Predicted effects of nanobody mutations against a MarR-type HTH protein

The target was an HTH marR-type domain-containing protein from Actinomycetes; the sequence shown may be one domain of it.

Target sequence: MSSETPSIAHDGRHSKEAELRRQLGAEVRALQSATDAVDAATAERLGINRTDLHCLDVLTQRDSAAPSELAAALGLTTGSVTAMLDRLARLGYLTREPDPQDRRKSVVRATEETRRGAADLYGPLAEEGAALMARYSLPELELLVDFLRRNRELQERHAERLRERAG

Starting nanobody, the first reference (both chains numbered sequentially): QVQLQESGGGLVQSGGSLRLSCAASRNILFFYEMGWYRQAPGNQRELVASITDDGSTNYVDSVKGRFTISRDIAENTVYLQMNSLNPEDTAVYYCKGEADGFRFLLDYWGKGTQVTVSS

Predicted structure:
């Protein structure tokens, strides 16, 4: 498809690339907005804020977490993490227990209510997402994974740069 | 709504066998991992066996060689074949499925089926 012809073919390829790059940027931005809307609706339904929601998400990904691990994952100070954990424990969304390996430390776990609630709220999205992914070939899925991973890493590096400049 | 339903529990004499089934309300490949857990009275729920979406299996030491986890993707069912049962295997057995909910990792549990092994 790439035979060189006079300047029209060359211009057309650059125009197509520019269009696709614009579309990709627009879709990334729109996806961020759509995800924010889901998070806001979920947080409102659960009576928590967005950082609280992120905390619960991290806890569903892990069997447990130390408060310091949560602070790092969420970008919070020690004092902010303590206040968040106190609030979420009062709401029944997580527990704190002594670490079996070192009882002077604590571990945080999502409650069964939180796990059941997550399945109720996000089950339909998971089902539709699985159907969506089934439409792609293996090479296409590999490309999507690669792009998303690299974009995530780019964002994480920039977030760290911004935090370092503030400190 | 994703649902898991266990069946096949009951009373069996020591040395006997049972086959547990876990029927899912959708394609079991939706789950990246499914497994069987058990809970005896007064104890914490513990893993017994698991199977990943690629078919790899894992077992706790106490059941290796006696229990076999398997699946029938066409029937959306995961099985636990339990042989050489002893009274220590008495428990409620639960089916678990784990899925990615984009925002949360999701756990799905069945209601459990009682297995009682008499001496």
């Amino acid at each position: 498809m790439s035979s060189e012809t006079p300047s029209i073919a060359h211009d057309g390829r650059h125009s197509k690339e520019a269009e696709l790059r614009r579309q990709l940027g627009a879709e990334v931005r729109a996806l961020q907005s759509a995800t924010d809307a889901v998070d806001a609706a979920t947080a409102e339904r659960l009576g928590i804020n967005r950082t609280d929601l992120h905390c619960l998400d991290v806890l569903t990904q892990r069997d447990s977490a130390a408060p310091s691990e949560l602070a790092a994952a969420l970008g919070l100070t020690t004092g902010s993490v303590t206040a968040m954990l106190d609030r979420l424990a009062r709401l029944g969304y997580l527990t704190r227990e002594p670490d079996p390996q070192d009882r002077r430390k604590s571990v945080v776990r999502a409650t069964e209510e939180t796990r059941r609630g997550a399945a109720d709220l996000y089950g339909p999205l998971a089902e539709e997402g699985a159907a969506l992914m089934a439409r792609y070939s293996l090479p296409e899925l590999e490309l999507l994974v690669d792009f998303l991973r690299r974009n995530r890493e780019l964002q994480e590096r920039h977030a760290e740069r911004l935090r370092e400049r503030a400190g | 709504q994703v649902q898991l339903q266990e069946s096949g529990g009951g009373l069996v004499q020591s040395g006997g066998s049972l086959r547990l089934s876990c029927a899912a309300s959708r394609n079991i490949l939706f789950f990246y991992e499914m497994g069987w857990y058990r809970q005896a009275p007064g104890n914490q729920r513990e893993l017994v066996a698991s199977i990943t979406d690629d078919g790899s299996t894992n077992y706790v030491d106490s059941v290796k060689g006696r229990f076999t986890i398997s699946r029938d993707i066409a029937e959306n069912t995961v099985y636990l074949q339990m042989n050489s049962l002893n009274p220590e295997d008495t428990a409620v057995y639960y089916c678990k499925g784990e899925a990615d909910g984009f925002r949360f990792l999701l756990d799905y549990w069945g209601k459990g089926t009682q297995v009682t092994v008499s001496s």

All structures and binding effects reported here, however plausible, were computed and not measured.

1. The first design carried G101F, R103N and F104M, all in CDR3, and its predicted affinity was far below that of the reference. In the reference, F104 sat among target residues L53, L56, D57, T60, A118 and Y122, while R103 formed salt bridges with target D39 and D57. G101 made only slight contact with the target. The model could not place the altered loop reliably, so its new contacts are unknown. A likely contributor was the loss of positive charge at 103, since asparagine cannot form a salt bridge with the two aspartates, but the three mutations were not separated. The reference was unchanged.

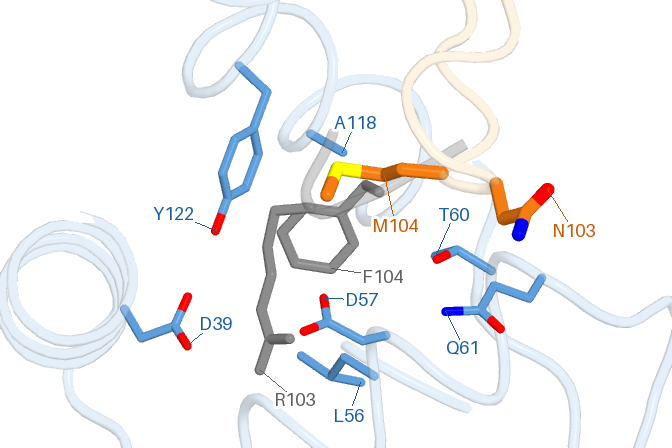
Close-up of F104M and R103N, with the old side chains in gray, the new ones in orange and target residues D39, L56, D57, T60, Q61, A118 and Y122 in blue. Only one of the repeated predictions is pictured each time, with dashes for its possible hydrogen bonds; the text goes by what most predictions agree on, which may be fewer bonds.

2. F104M was combined with L106R, also in CDR3, and the design was predicted to bind much more weakly than the reference. L106 of the binder had rested against target A118, A119 and Y122, a largely nonpolar surface next to the one covered by F104. Again the complex could not be modelled with confidence. Arginine is large and charged, which probably suited the alanine-lined surface poorly, although F104M may have shared in the loss. Neither mutation was kept.

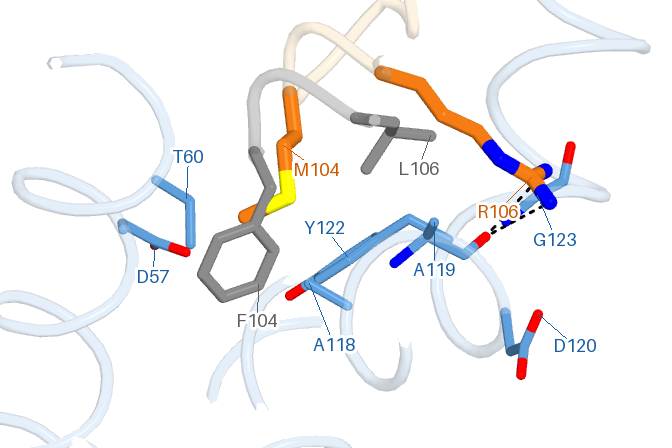
Close-up of F104M and L106R with target residues D57, T60, A118, A119, D120, Y122 and G123.

3. G101Y, F104K and L106M were introduced together in CDR3. The predicted effect was strongly negative, and the reference stayed in place. The mutations put a bulky ring where glycine had only grazed target Y122, L125 and A126, replaced the aromatic F104 with a charged chain, and exchanged L106 for a more flexible nonpolar residue. No dependable placement was obtained. Lysine lacks the aromatic ring that had filled the F104 site, which may explain part of the drop, but the design does not show how much each mutation cost.

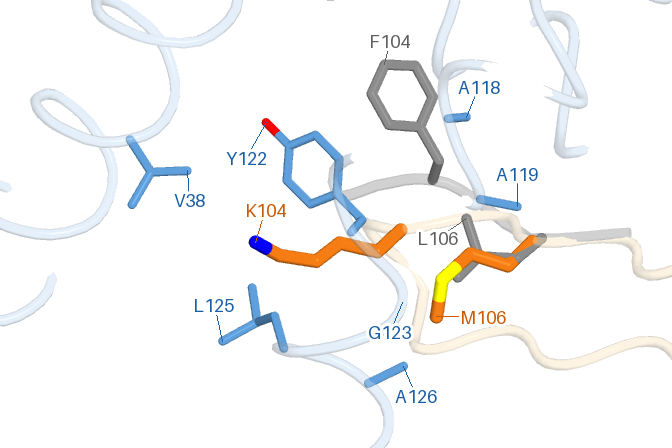
Close-up of F104K and L106M, the variant laid onto the earlier design's pose, with target residues V38, A118, A119, Y122, G123, L125 and A126.

4. The next design combined F102Y, L106S and Y108W in CDR3 and was far inferior to the reference by the predicted score. F102 had lain against target L125, G129 and M133, L106 against A118, A119 and Y122, and Y108 against A119. The modelled interface was too uncertain for the replacement contacts to be read. Serine is smaller and more polar than leucine, so a loss of nonpolar contact at 106 is a reasonable inference. The effects of F102Y and Y108W could not be told apart from it, and all three mutations were dropped.

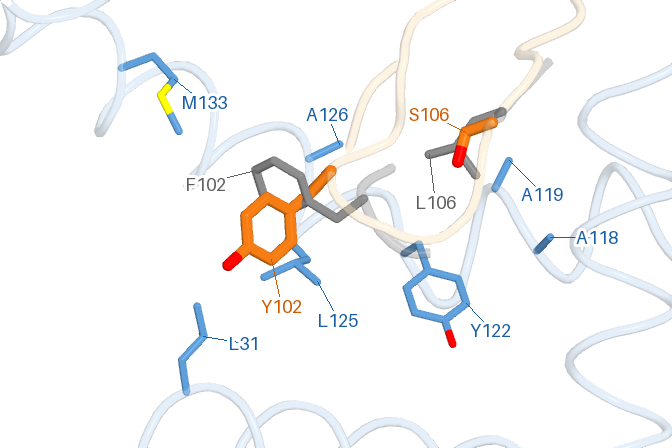
Close-up of F102Y and L106S with target residues L31, A118, A119, Y122, L125, A126 and M133.

5. R26K and F30Y in CDR1 were joined by F104M in CDR3, and the design was predicted to weaken binding, though less severely than those before it. This time the complex was modelled clearly. K26 kept the salt bridge of R26 with target E127, and Y30 kept the contacts of F30 with A126 and E127. M104 still touched L56, D57, T60, A118 and Y122 but lost L53. Elsewhere, V2 lost its contact with E127 and the backbone of L105 lost its hydrogen bond to T60, while R103 gained contact with T35. The smaller reach of a nonaromatic side chain at 104 is one possible reason, but the mutations came together. The reference was retained.

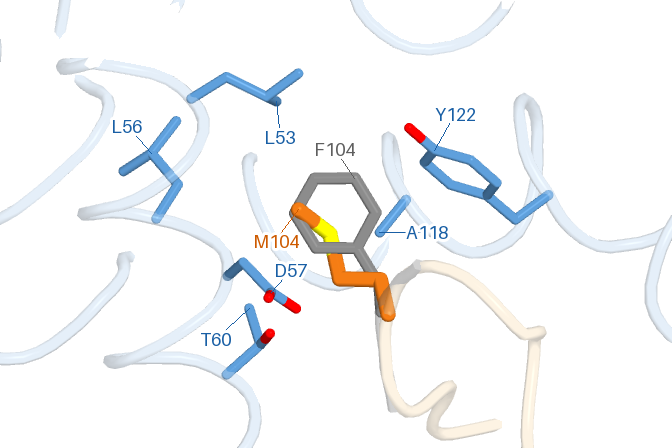
Close-up of F104M with target residues L53, L56, D57, T60, A118 and Y122.

6. With G101Y, D107E and Y108L in CDR3, predicted affinity decreased greatly. D107 had formed a salt bridge with target R115, and glutamate carries the same charge. Y108 had touched A119, and G101 had made only light contact with Y122, L125 and A126. As no reliable pose emerged, it is unknown whether E107 still met R115. The added bulk of tyrosine at 101 may have been hard to fit, but the contacts cannot assign the loss to any one mutation. The reference did not change.

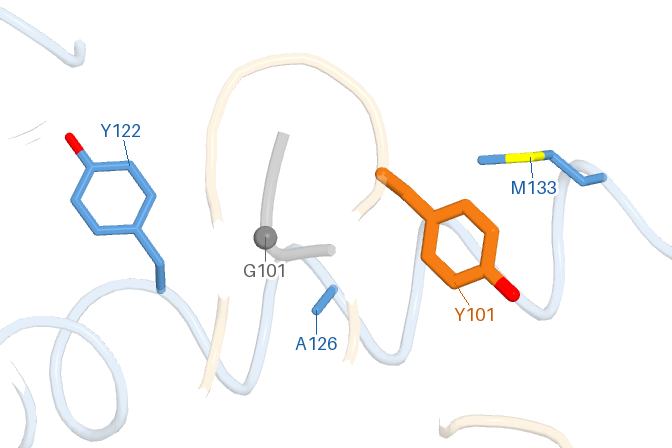
Close-up of G101Y, the variant laid onto the earlier design's pose, with target residues Y122, A126 and M133.

7. F30W in CDR1 was tested with R103F and F104L in CDR3; the predicted effect was negative and large. F30 had contacted target A126 and E127, R103 had bridged D39 and D57, and F104 had occupied the surface formed by L53, L56, D57, T60, A118 and Y122. The modelling gave no trustworthy arrangement of the new side chains. Phenylalanine at 103 has no charge to offer the aspartates, a plausible cause of some of the loss. F104L and F30W remained possible contributors, and none of the three was carried forward.

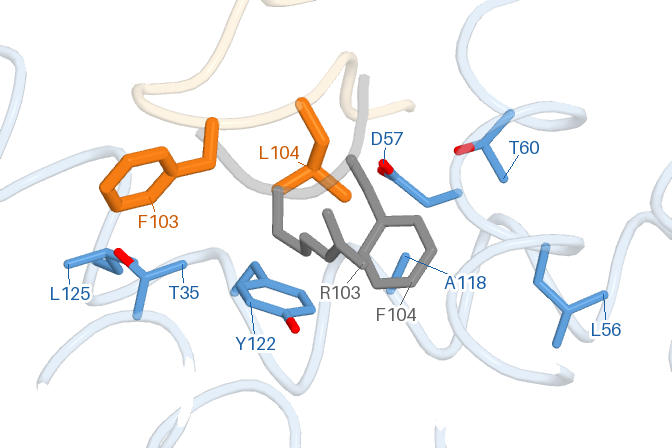
Close-up of F104L and R103F with target residues T35, L56, D57, T60, A118, Y122 and L125.

8. E98K and G101S, both in CDR3, were predicted to strengthen binding, and the design became the new reference. Position 98 had no steady contact with the target before or after the change. S101, by contrast, made firm contact with target Y122 and A126, where G101 had only brushed the surface. Some contacts were lost: F102 with L125, F104 with A118, and the hydrogen bond from the backbone of L105 to T60. The small serine side chain probably added useful contact without much bulk, but E98K was not tested separately. Both mutations were kept.

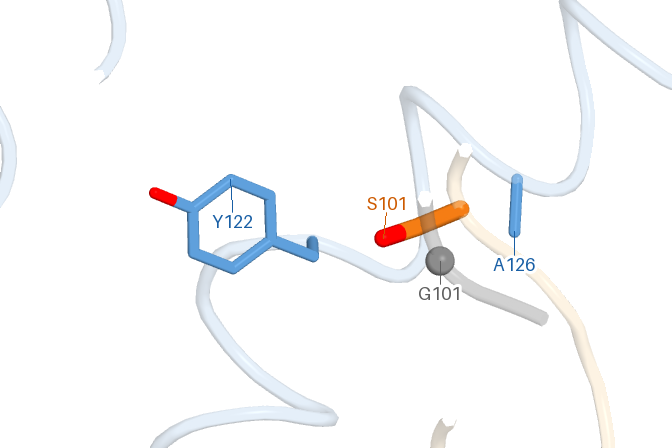
Close-up of G101S with target residues Y122 and A126.

9. Against this new reference, S101V and L106P gave a design whose predicted binding was far weaker. S101 had contacted target Y122 and A126, and L106 had contacted A118, A119 and Y122. The loop could no longer be placed with confidence. Proline restricts the backbone and is smaller than leucine, so it may have disturbed CDR3, but the share due to S101V is unknown. S101 and L106 were therefore retained.

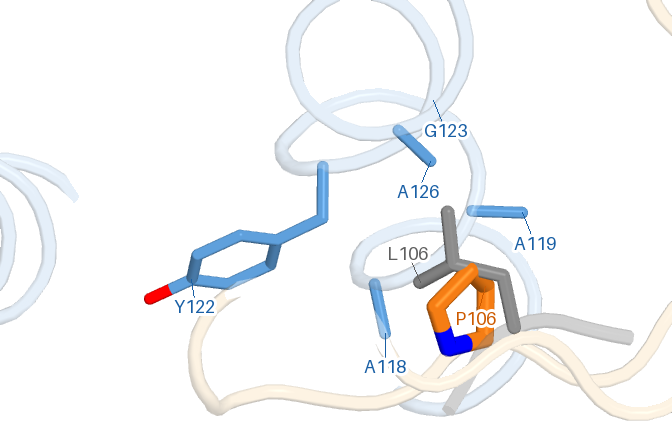
Close-up of L106P with target residues A118, A119, Y122, G123 and A126.

10. Y32F in CDR1 was combined with F102Q and L105Y in CDR3, and the design was superior to the reference by the predicted score. Y105 kept the contact of L105 with target Q61, added one with T60, and formed a hydrogen bond to T60 through its backbone. Q102 only skimmed G129 and M133, which F102 had covered more fully, and residue 32 had no steady contact in either form. F104 regained A118, while Y108 lost A119. The larger tyrosine at 105 may have helped by widening the contact, but the gain belongs to the combination. All three mutations entered the new reference.

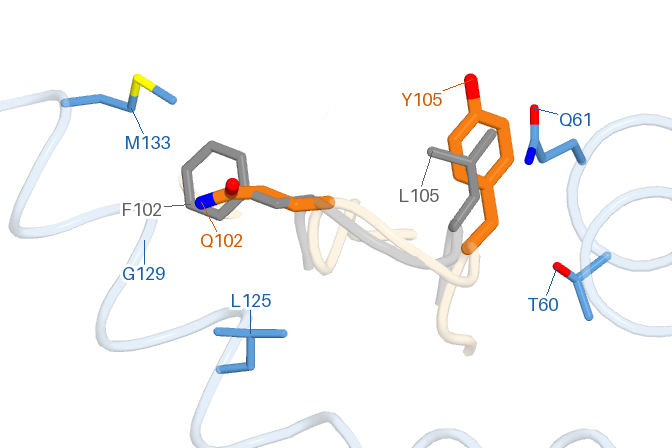
Close-up of L105Y and F102Q with target residues T60, Q61, L125, G129 and M133.

11. Y105L, which reversed an earlier mutation, was paired with D107E, and predicted affinity was essentially unchanged. L105 kept contact with target Q61 but lost T60, including the backbone hydrogen bond. E107 preserved the salt bridge with R115 and lay more closely against it. The longer acidic side chain may have offset what was lost at 105, though the pair does not prove this. With no clear advantage, the design did not replace the reference, which kept Y105 and D107.

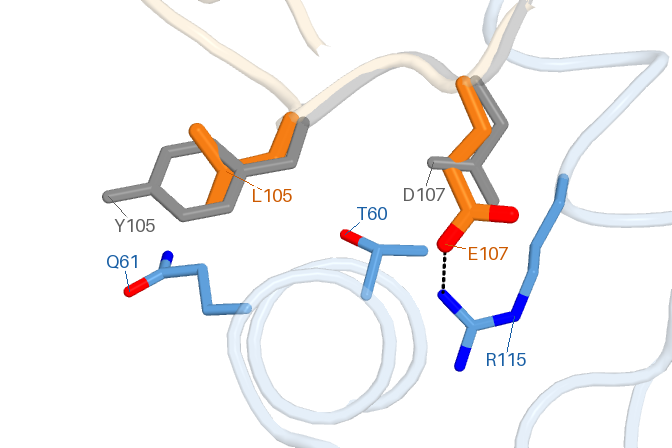
Close-up of Y105L and D107E with target residues T60, Q61 and R115.

12. S101T and R103K in CDR3 made the design inferior to the reference in predicted binding. T101 kept the contacts of S101 with target Y122 and A126. K103 kept the salt bridge with D39 and the contact with Y122, and also touched D57. The listed contacts therefore do not explain the decline. Both replacements preserved the general chemistry of their positions, and neither could be singled out as the cause. S101 and R103 stayed.

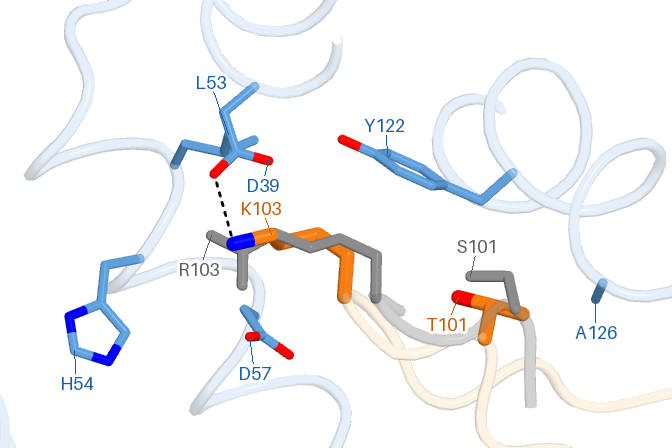
Close-up of R103K and S101T with target residues D39, L53, H54, D57, Y122 and A126.

13. R26S in CDR1, with S101G and F104D in CDR3, was predicted to weaken binding severely. S26 lost the salt bridge that R26 had made with target E127, and G101 returned to a light touch on Y122, L125 and A126. D104 kept contact with D57 and formed hydrogen bonds to T60 and Q61, but gave up L53, L56, A118 and Y122. Its negative charge also lay close to that of D57, and this repulsion, together with the lost nonpolar contact, probably contributed. New contacts made by V2 with E127 and Q102 with L125 did not compensate. The reference was unchanged.

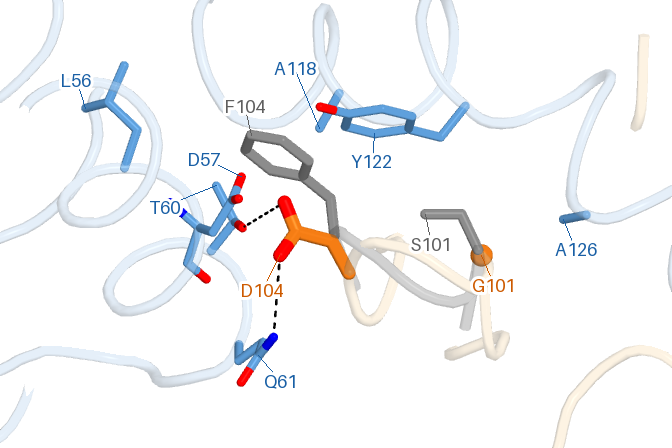
Close-up of F104D and S101G with target residues L56, D57, T60, Q61, A118, Y122 and A126.

14. F30L in CDR1 was joined by D100A and D107E in CDR3; the predicted effect was positive, and the design became the reference. L30 kept target A126 and E127 and added A130. A100 touched A126 as lightly as D100 had, while E107 kept the salt bridge with R115 and gained closer contact. Q102 newly contacted T35 and its side chain hydrogen-bonded to the T35 backbone; the backbone of V2 hydrogen-bonded to E127. S101 lost A126 and L106 lost A119. Leucine's nonpolar fit beside the alanines may have helped, but the three mutations were not separated. All were carried forward.

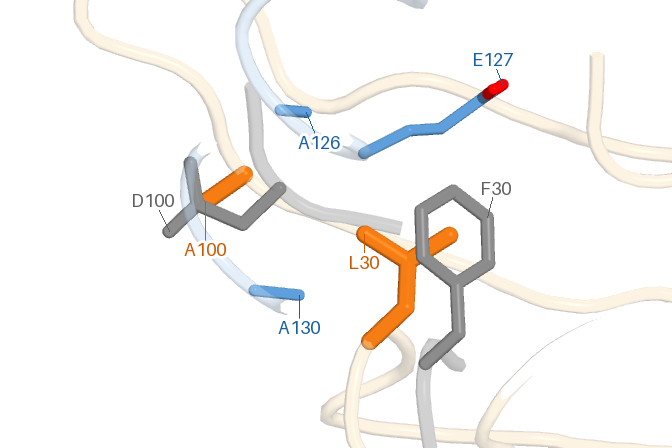
Close-up of F30L and D100A with target residues A126, E127 and A130.

15. S101G and Q102G, adjacent in CDR3, caused a large predicted loss of affinity. Q102 had contacted target T35, V38, Y122 and L125, with side-chain hydrogen bonds to D39 and to the T35 backbone; G102 only grazed Y122 and L125. G101 likewise touched its neighbors lightly, where S101 had held Y122. R103 lost Y122, F104 lost its backbone hydrogen bond to D57, and Y105 lost T60, although L106 regained A119. Glycine has no side chain to replace the polar contacts of Q102, the likeliest reason for the drop. The reference kept S101 and Q102.

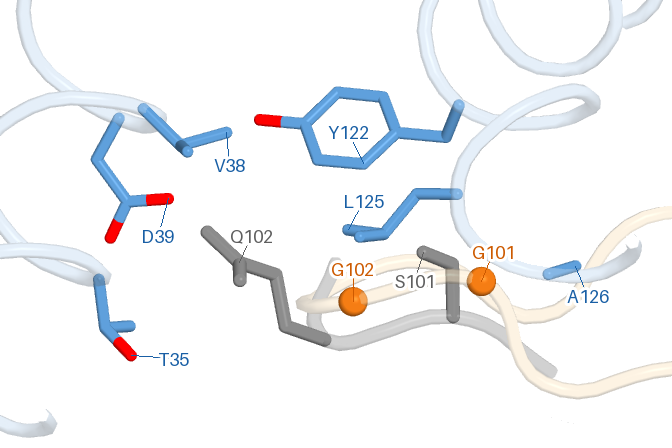
Close-up of Q102G and S101G with target residues T35, V38, D39, Y122, L125 and A126.

The best design was thus that of paragraph 14, which was predicted to bind far better than the starting nanobody. It combined F30L, Y32F, E98K, D100A, G101S, F102Q, L105Y and D107E.

Final sequence: QVQLQESGGGLVQSGGSLRLSCAASRNILLFFEMGWYRQAPGNQRELVASITDDGSTNYVDSVKGRFTISRDIAENTVYLQMNSLNPEDTAVYYCKGKAASQRFYLEYWGKGTQVTVSS

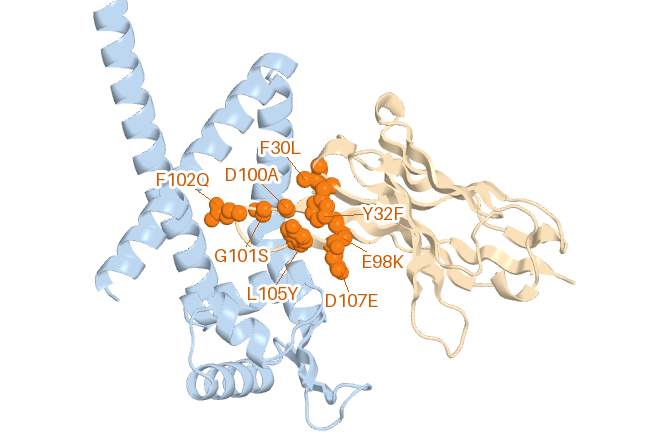
The whole final complex, with the target in pale blue, the binder in pale orange and the side chains that differ from the start as orange spheres.

The predictions favor a binder whose CDR3 presents an aromatic residue to the target surface formed by L53, L56, D57, T60, A118 and Y122. F104 filled this role, and every design with M, K, L or D there scored lower, though always alongside other mutations. Next to it, R103 suited the acidic pair D39 and D57; N and F accompanied large losses, and even K accompanied a decline. L106 is best kept nonpolar and leucine-sized against A118 and Y122, as designs with R, M, S or P all fell sharply.

Position 101 favored a small side chain: serine appeared in both the improved designs and the final one, while designs with F, Y, V or T did worse. Glutamine at 102 offered polar contacts to T35 and D39 that glycine could not. An acid at 107 suited R115, with D and E both usable. Tyrosine at 105 reached T60 and Q61, but its advantage over leucine remained unproven. Y108 is safer left alone, since the designs with W or L there were much poorer.

At the edge of the interface, R26 paired with E127, and leucine at 30 suited A126 and A130 better than the tested combinations with Y or W. The main things to avoid are negative charge near D57, bulk at 101, and loss of the nonpolar side chains at 104 and 106. Because mutations were always made in groups, these are preferences supported by the predictions, not isolated effects.